# Antibody Substitutions Against an ABM Domain-Containing Protein from Coniochaeta

Target sequence (residues written without a prefix): MAIVDLTAALTLNPGKLKRLLEEFDSISKFVKANEPGVLRYELHRGLPEKNGGADIVIIREIYASEDAQKAHLETPQCQAFIKAMEEEKLCSDVKVVFTATKADLGFASRL

Starting antibody Fv (heavy chain H:, light chain L:, each numbered sequentially): VH: EVQLVQSGAEVKKPGASVKVSCKASGYLFVLHLIYWVRQAPGQGLEWIGEINIMDLKKNFNEKFKSRATLTVDTSTSTAYLELSSLRSEDTAVYYCARNRSGDYWGQGTLVTVSS VL: DIQMTQSPSSLSASVGDRVTITCKASQNVGSKLAWFQQKPGKAPKGLIRSASTLESGVPSRFSGSGSGTDFTLTISSLQPEDFATYYCQQYYDVPLTFGQGTKVEIK

The two are predicted to dock like this:
């Protein structure tokens, strides 16, 4: 049982943020209701004024297992999200970083 | 638009390894799959294996499973095929292609294995 | 493994002819079938995905049909640039497999 932890950085094309947020809202509601194996699925909007004018979105994803990630990728809802991203040209770049938590370094939150 | 650009031709001796690169551009690399195919001189197409970049899962033709390694570097949008323990019958042009339907292809990399 | 068998292995035709190439799968592959064109010394080029969907930039004289086990590539009016070898490929299940190819020659 291997946790899958990843961060996706999406560089948006001009004028595409609203559509990306609409699509993400739709899939994230489905994931929350139907995929208990997805432990984290959240979006952070970059601040273009601090990022050289780049419109960036960060998505944090944690899956309980490789099987949970596979099941997520195979859902019609995930496939629809990917399709929208490509057909509507929402992003000019997508980068994915896979990580593991080093439990003895740092802390998660004071919230 | 969509391009797959492969590394240059290689000449190898039997028993060596070769690593072929496939640099992608013009699309969202991490949302797709890359497969590898080879074509010996005058012959048809033979599928070697694939890597789904979304989850890094791999599948191989059993013929190559013990000798082929598929990797990616998402920071450079590049896929790699490494084939070890080369034999003369591994002489072929090696291609990368995007997605299981093979919608876009690299230009090919000739690998010649001779003594 | 799913075996793909093309017919004919080769053919000669004149410019303007209607050319039909068939591809048979040893098992049901649904519509997960692609067609490729390869000219001498060049990489394969995707023509058709999902049995009948033309890839971008492919001339409308090319068409694909079929589902399950029997598939057909048709060139409605052969042009000089269509001299090539054509391959089918199933992508229903791994290992992905190709037909042996059909060489189309100008008469």
């Amino acid at each position: 049982m291997a946790i899958v932890d990843l961060t996706a950085a999406l560089t948006l094309n001009p004028g595409k943020l609203k559509r990306l947020l609409e699509e993400f809202d739709s899939i994230s509601k489905f994931v929350k209701a139907n995929e208990p194996g997805v432990l984290r699925y959240e979006l952070h909007r970059g601040l273009p004024e601090k990022n050289g004018g780049a419109d960036i979105v960060i998505i944090r994803e944690i899956y309980a297992s490789e099987d949970a990630q596979k099941a997520h990728l195979e859902t019609p809802q995930c496939q629809a999200f990917i399709k929208a991203m490509e057909e509507e040209k929402l992003c000019s770049d997508v980068k994915v970083v896979f990580t593991a938590t080093k439990a003895d370094l740092g802390f998660a939150s004071r919230l | 638009e969509v391009q797959l650009v492969q590394s240059g031709a290689e000449v190898k001796k039997p028993g060596a390894s070769v690593k072929v690169s496939c640099k992608a551009s013009g699309y969202l690399f991490v949302l797709h799959l890359i497969y590898w195919v080879r074509q010996a001189p005058g012959q048809g197409l033979e599928w070697i294996g694939e890597i789904n970049i979304m989850d890094l899962k791999k599948n191989f033709n059993e013929k190559f499973k013990s000798r082929a390694t598929l990797t990616v570097d998402t920071s450079t949008s590049t896929a790699y095929l490494e084939l070890s323990s080369l034999r003369s019958e591994d002489t072929a042009v090696y291609y990368c292609a995007r997605n299981r339907s093979g919608d876009y292809w690299g230009q090919g990399t000739l690998v010649t294995v001779s003594s | 493994d799913i075996q793909m068998t093309q017919s004919p292995s080769s053919l000669s035709a004149s410019v303007g002819d209607r050319v039909t190439i068939t591809c048979k799968a040893s098992q049901n592959v649904g519509s997960k079938l692609a067609w490729f064109q390869q000219k001498p010394g060049k990489a394969p080029k995707g023509l058709i995905r999902s049995a009948s969907t033309l890839e971008s930039g492919v001339p409308s004289r090319f068409s694909g049909s079929g589902s399950g086990t029997d598939f057909t590539l048709t060139i409605s009016s052969l042009q000089p640039e269509d001299f090539a070898t054509y391959y089918c490929q199933q992508y229903y299940d791994v290992p992905l497999t190709f037909g042996q190819g059909t060489k189309v020659e100008i008469k």

All structures and binding effects described here are computational predictions, not experimental measurements.

## 1. H:H32V + H:D55T

In the starting antibody, H:H32 of CDR-H1 hydrogen-bonds to and rests against E86, while H:D55 of CDR-H2 contacts L73. With both replaced, predicted affinity decreases. The model cannot place the variant reliably. Valine cannot keep the side-chain hydrogen bond, a plausible cost, although either substitution could be responsible.

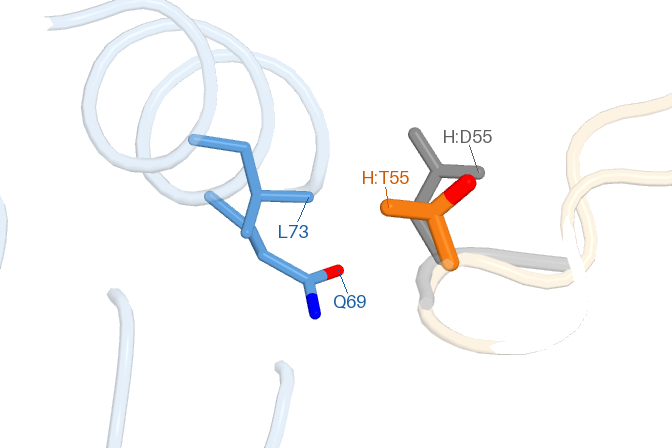
H:D55T near Q69 and L73, overlaid on the earlier pose, with the old side chain gray, the new one orange and target residues blue. The close-ups each come from a single predicted structure, whose polar contacts are dashed; a bond that most other predictions lack is treated as absent in the text.

## 2. H:H32Y + H:D55N

The same neighbors of E86 and L73 become tyrosine and asparagine. The predicted effect is negative, again without a dependable pose. Tyrosine can donate a hydrogen bond, but its greater length may not suit the distance to E86. Its role cannot be separated from the loss of charge at H:55.

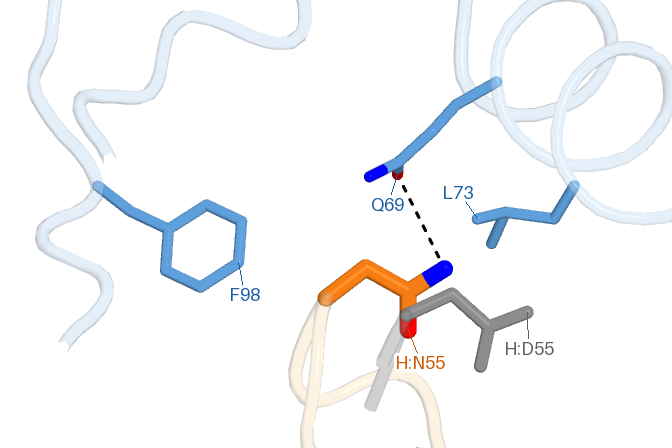
H:D55N with Q69, L73 and F98.

## 3. H:L28K

H:L28 in CDR-H1 lies against C91, D93 and V94, where a target loop enters a strand. Lysine is predicted to impair binding, and the binding geometry becomes uncertain. Despite the nearby acidic D93, this site probably suits leucine's branched hydrocarbon better than a flexible, charged chain.

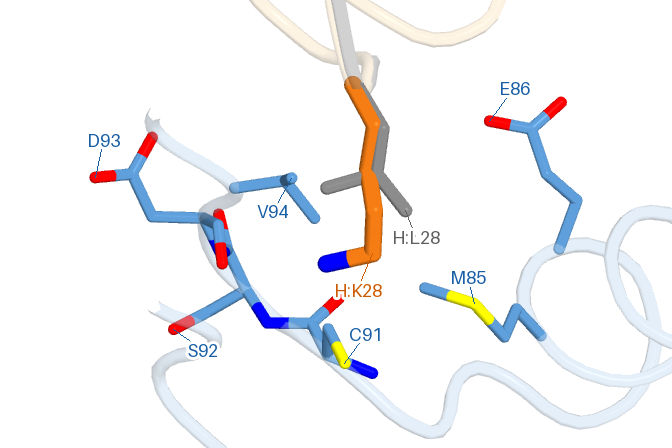
H:L28K overlaid on the earlier pose, with M85, E86 and C91 through V94.

## 4. H:L31F + H:K57Q

H:L31 in CDR-H1 touches the helical residue I82, and H:K57 in CDR-H2 sits near the similarly charged K70. Predicted affinity increases, making this design the current lead.

H:F31 reaches M85 and E86 as well as I82, while H:Q57 only grazes E66. Broader coverage of the helix and relief of charge repulsion are both plausible contributions, and neither is tested alone.

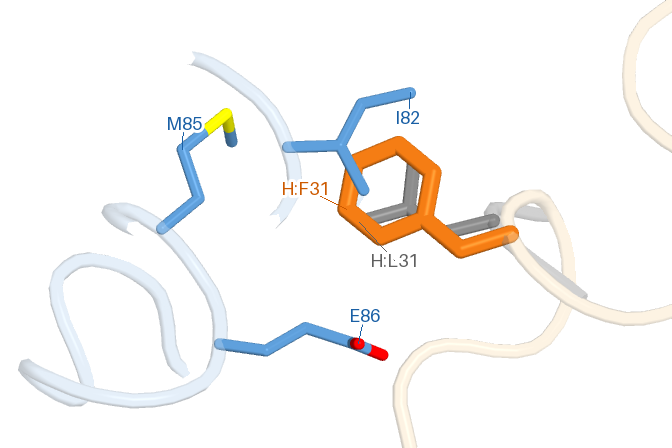
H:L31F with I82, M85 and E86.

## 5. H:M54Y

H:M54 in CDR-H2 nestles against L73 and I82, and its backbone hydrogen-bonds to Q69. With tyrosine, the modelled interaction gets much weaker, and no trustworthy pose emerges. A rigid ring with a polar tip probably fits poorly where slender methionine can bend between hydrophobic side chains.

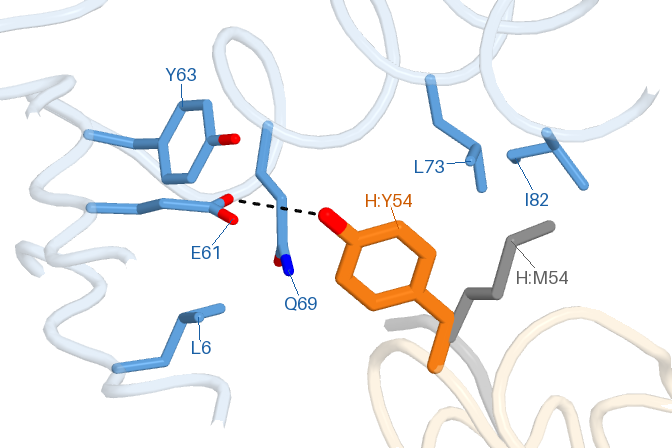
H:M54Y with L6, E61, Y63, Q69, L73 and I82.

## 6. H:D55E

H:D55, which contacts L73, is lengthened by a methylene group. The predicted effect is positive, and the design becomes the current lead.

H:E55 lies along K70 and L73, though it also approaches the acidic E74. Elsewhere, H:L28 gains E86, H:F31 exchanges E86 for V94, and H:M54 exchanges I82 for V96. In this background, the benefit may come from that rearrangement as much as from glutamate's reach.

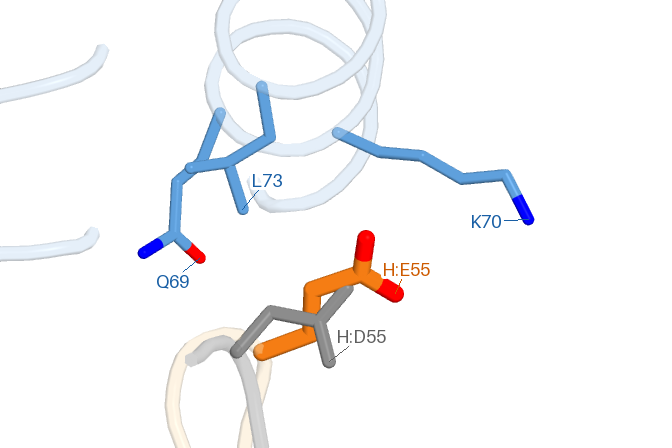
H:D55E with Q69, K70 and L73.

## 7. H:L33Y + L:T53I

Neither H:L33 in CDR-H1 nor L:T53 in CDR-L2 makes lasting contact with the target. Together, the substitutions are predicted to impair binding. Both new side chains also stay clear of the target, so the contacts do not explain the decline.

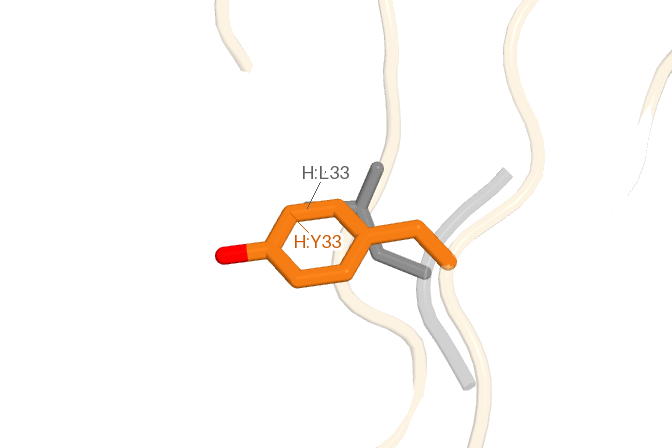
H:L33Y, with no target residue close enough to draw.

## 8. H:M54L + H:E55D

In the current lead, H:M54 touches L73 and V96 and bonds to Q69 through its backbone, while H:E55 lies against K70 and L73, near E74. Predicted affinity falls.

H:L54 keeps Q69 and L73 but loses V96, and H:D55 retains only L73, although H:L28 picks up C91. Leucine may be too short to span helix and strand, but the design also undoes the glutamate favored in this background.

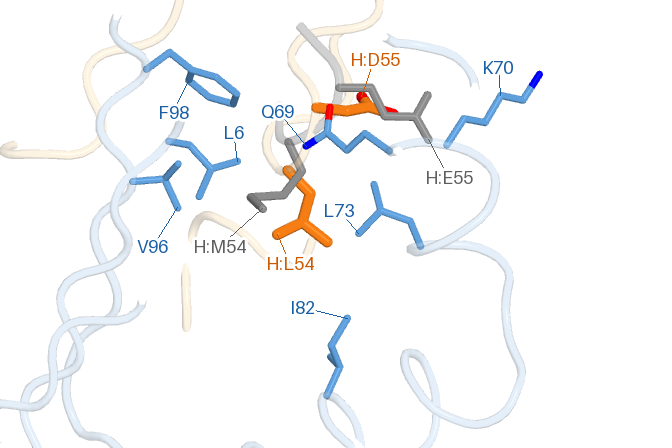
H:M54L + H:E55D with Q69, K70, L73, I82, V96 and F98.

## 9. H:L28Y + H:F31D

H:L28 contacts M85, E86, D93 and V94, and H:F31 covers I82, M85 and V94. The predicted effect is strongly negative, leaving the antibody without a well-defined placement. Aspartate would bring charge onto a hydrophobic patch near E86, and tyrosine may crowd the leucine site. Either could account for the loss.

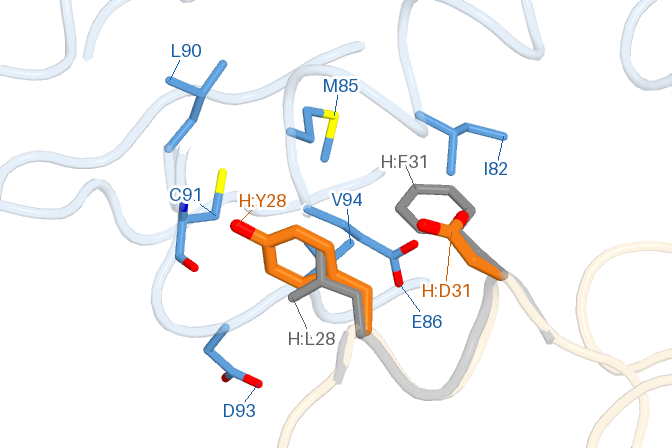
H:L28Y + H:F31D overlaid on the earlier pose, with I82, M85, E86, C91, D93 and V94.

## 10. H:V30F

H:V30 in CDR-H1 sits on the strand residues V94 and V96. Phenylalanine sharply decreases predicted affinity.

The ring contacts V96 and F98 but leaves V94, while H:F31 also loses V94 and H:M54 loses V96. The extra bulk appears to push neighboring side chains off the strand, outweighing the new aromatic contact.

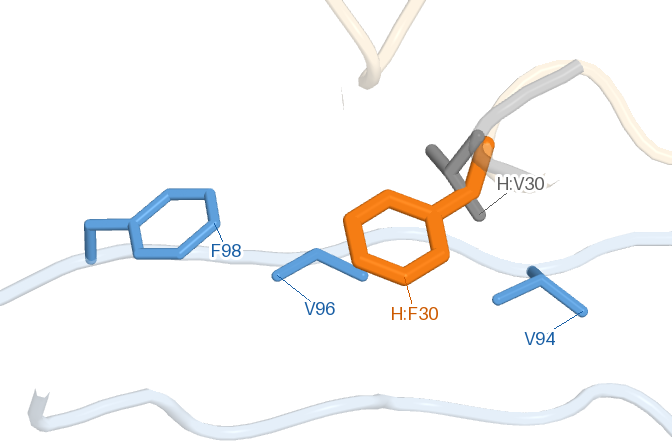
H:V30F with V94, V96 and F98.

## 11. H:L33Y

H:L33, which has no persistent target contact, is now replaced on its own. The modelled interaction gets weaker.

Tyrosine gains no contact, and H:E55 no longer sits close to E74, which should if anything help. The cause is unclear, but in this background the decline does not require L:T53I.

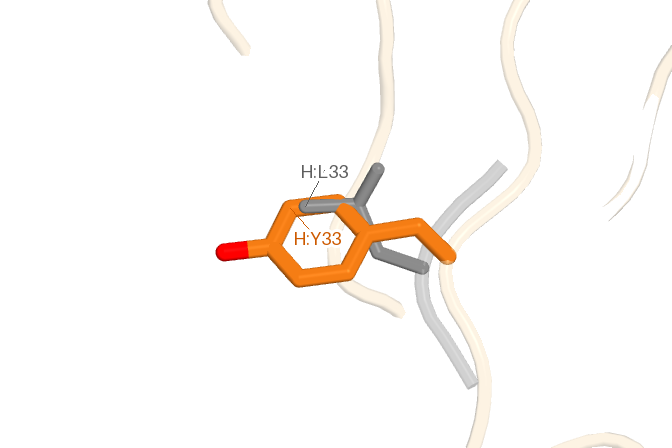
H:L33Y, with no target residue within drawing range.

## 12. H:Y27H + H:E55D

H:Y27 in CDR-H1 only brushes E86, while H:E55 contacts K70 and L73 near the like charge of E74. The pair is predicted to improve binding and is carried forward as the current lead.

H:H27 remains marginal to E86, but H:D55 now rests on F98, away from E74. H:M54 gains F98 and H:L28 gains C91. In exchange, H:M54 loses its bond to Q69, H:L56 leaves F98, and H:H32 stops packing against E86 while keeping its hydrogen bond. Because aspartate fares worse than glutamate alongside H:Y27, the gain probably depends on the combination.

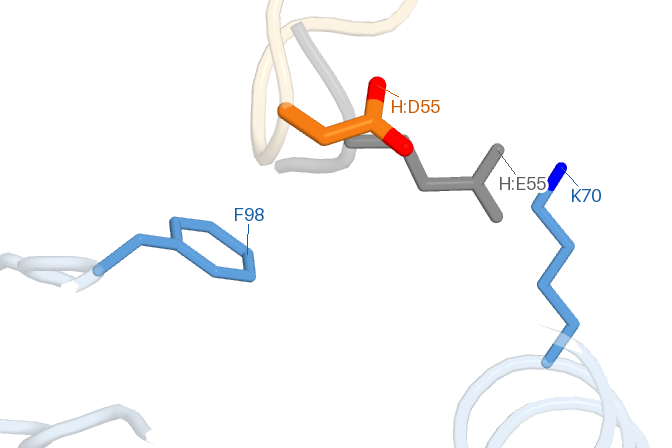
H:E55D with K70 and F98, the old binder overlaid on the new pose.

## 13. H:L33Y + L:T53I

This pair is applied to the new lead, where H:L33 and L:T53 still lack stable target contacts. Predicted affinity is essentially unchanged, and the lead is retained. Neither replacement engages the target. A salt bridge appears between H:D55 and K70, but brings no net predicted benefit.

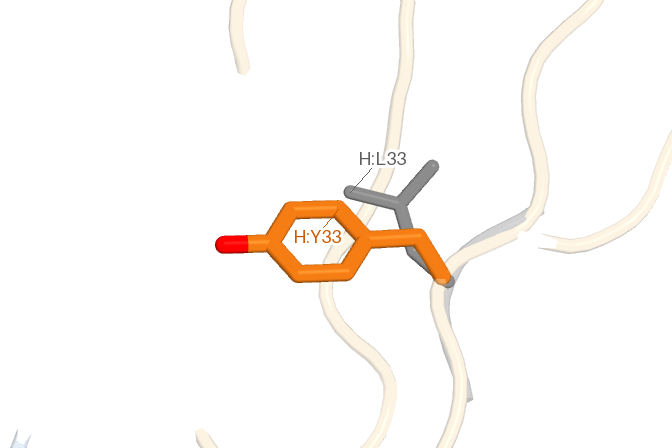
H:L33Y, with no target residue near enough to be shown.

## 14. H:L28M + H:F31Y

H:L28 now contacts M85, E86, C91 and V94, with a backbone hydrogen bond to E86, and H:F31 covers I82, M85 and V94. Although both substitutions are conservative, the modelled interaction gets far weaker, and the pose is unreliable. Methionine may miss leucine's branched fit, or tyrosine's hydroxyl may be unwelcome in nonpolar surroundings.

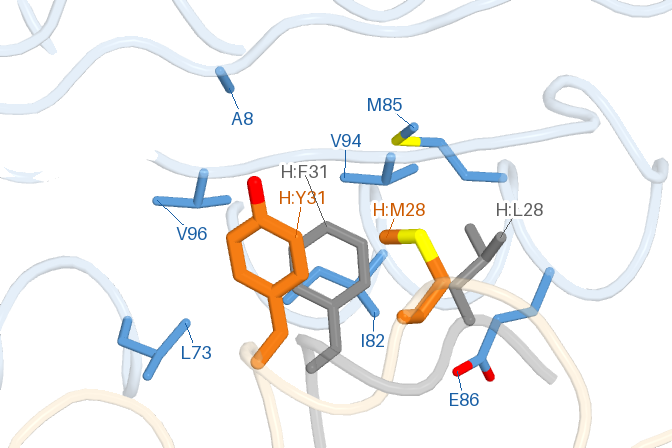
H:L28M + H:F31Y with I82, M85, E86, V94 and V96.

## 15. H:D55E

H:D55, resting on F98, is lengthened again, this time in the presence of H:H27. Predicted affinity drops steeply.

H:E55 returns to K70 and L73, close to E74. H:M54 regains its Q69 bond and H:L56 regains F98, but H:M54 loses F98 and H:L28 loses C91. Glutamate makes the same contacts as in design 6 with the opposite outcome, so those contacts cannot explain its effect. The preference at H:55 appears to depend on H:27.

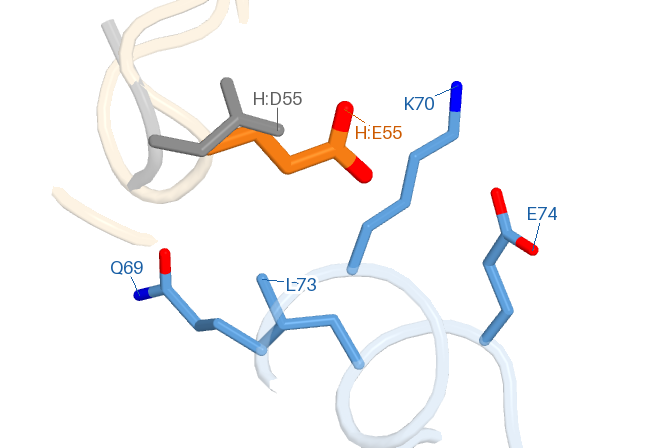
H:D55E with Q69, K70, L73 and E74, the old binder overlaid on the new pose.

## 16. H:M54L + L:L96I

H:M54 spans L73, V96 and F98, whereas L:L96 in CDR-L3 has no sustained target contact. The pair is predicted to impair binding severely, and the model settles on no clear pose. As in design 8, leucine may lack methionine's reach, although an indirect light-chain effect cannot be excluded.

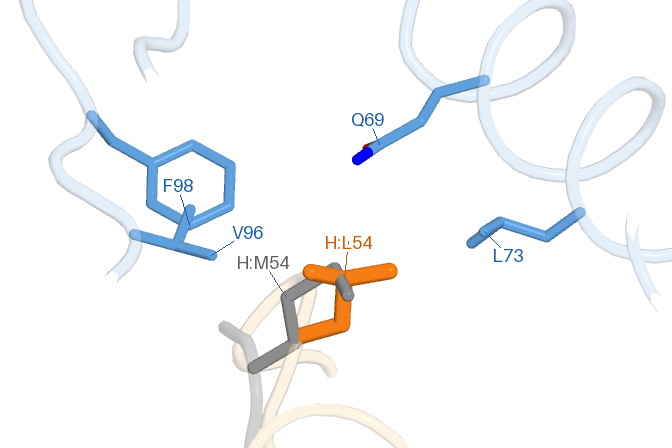
H:M54L with Q69, L73, V96 and F98.

## The final design and the target's preferences

The best design is design 12, which differs from the start by H:Y27H + H:L31F + H:K57Q. Its predicted affinity is much higher than the starting antibody's, and its interface is modelled with moderate confidence.

Final sequence: VH: EVQLVQSGAEVKKPGASVKVSCKASGHLFVFHLIYWVRQAPGQGLEWIGEINIMDLQKNFNEKFKSRATLTVDTSTSTAYLELSSLRSEDTAVYYCARNRSGDYWGQGTLVTVSS VL: DIQMTQSPSSLSASVGDRVTITCKASQNVGSKLAWFQQKPGKAPKGLIRSASTLESGVPSRFSGSGSGTDFTLTISSLQPEDFATYYCQQYYDVPLTFGQGTKVEIK

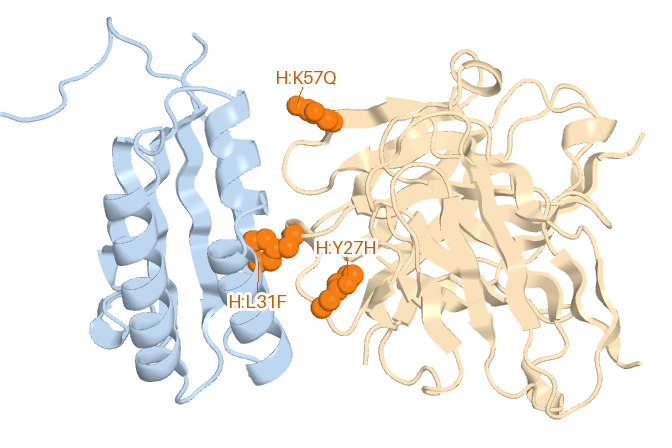
The final complex, with the target pale blue, the binder pale orange and side chains that differ from the start as orange spheres.

The predictions favor closely fitted hydrophobic side chains from CDR-H1 and CDR-H2 across the target's helices and adjacent strand. These are branched leucine at H:28 against M85, C91 and V94, small valine at H:30 on V94 and V96, phenylalanine at H:31 over I82, M85 and V94, and flexible methionine at H:54 bridging L73, V96 and F98.

Polar residues complete the modelled interface. H:H32 and the backbone of H:L28 hydrogen-bond to E86, and neutral H:Q57 hydrogen-bonds to K70, where lysine originally brought a like charge. At H:55, the shorter aspartate is favored when H:27 is histidine, and glutamate when it is tyrosine.

The predictions argue against lysine at H:28 and aromatic bulk at H:30 or H:54. On evidence from paired substitutions only, they also discourage replacing H:H32, putting leucine at H:54, or adding polarity at H:31. The substitutions tried away from the contact surface offer no predicted gain.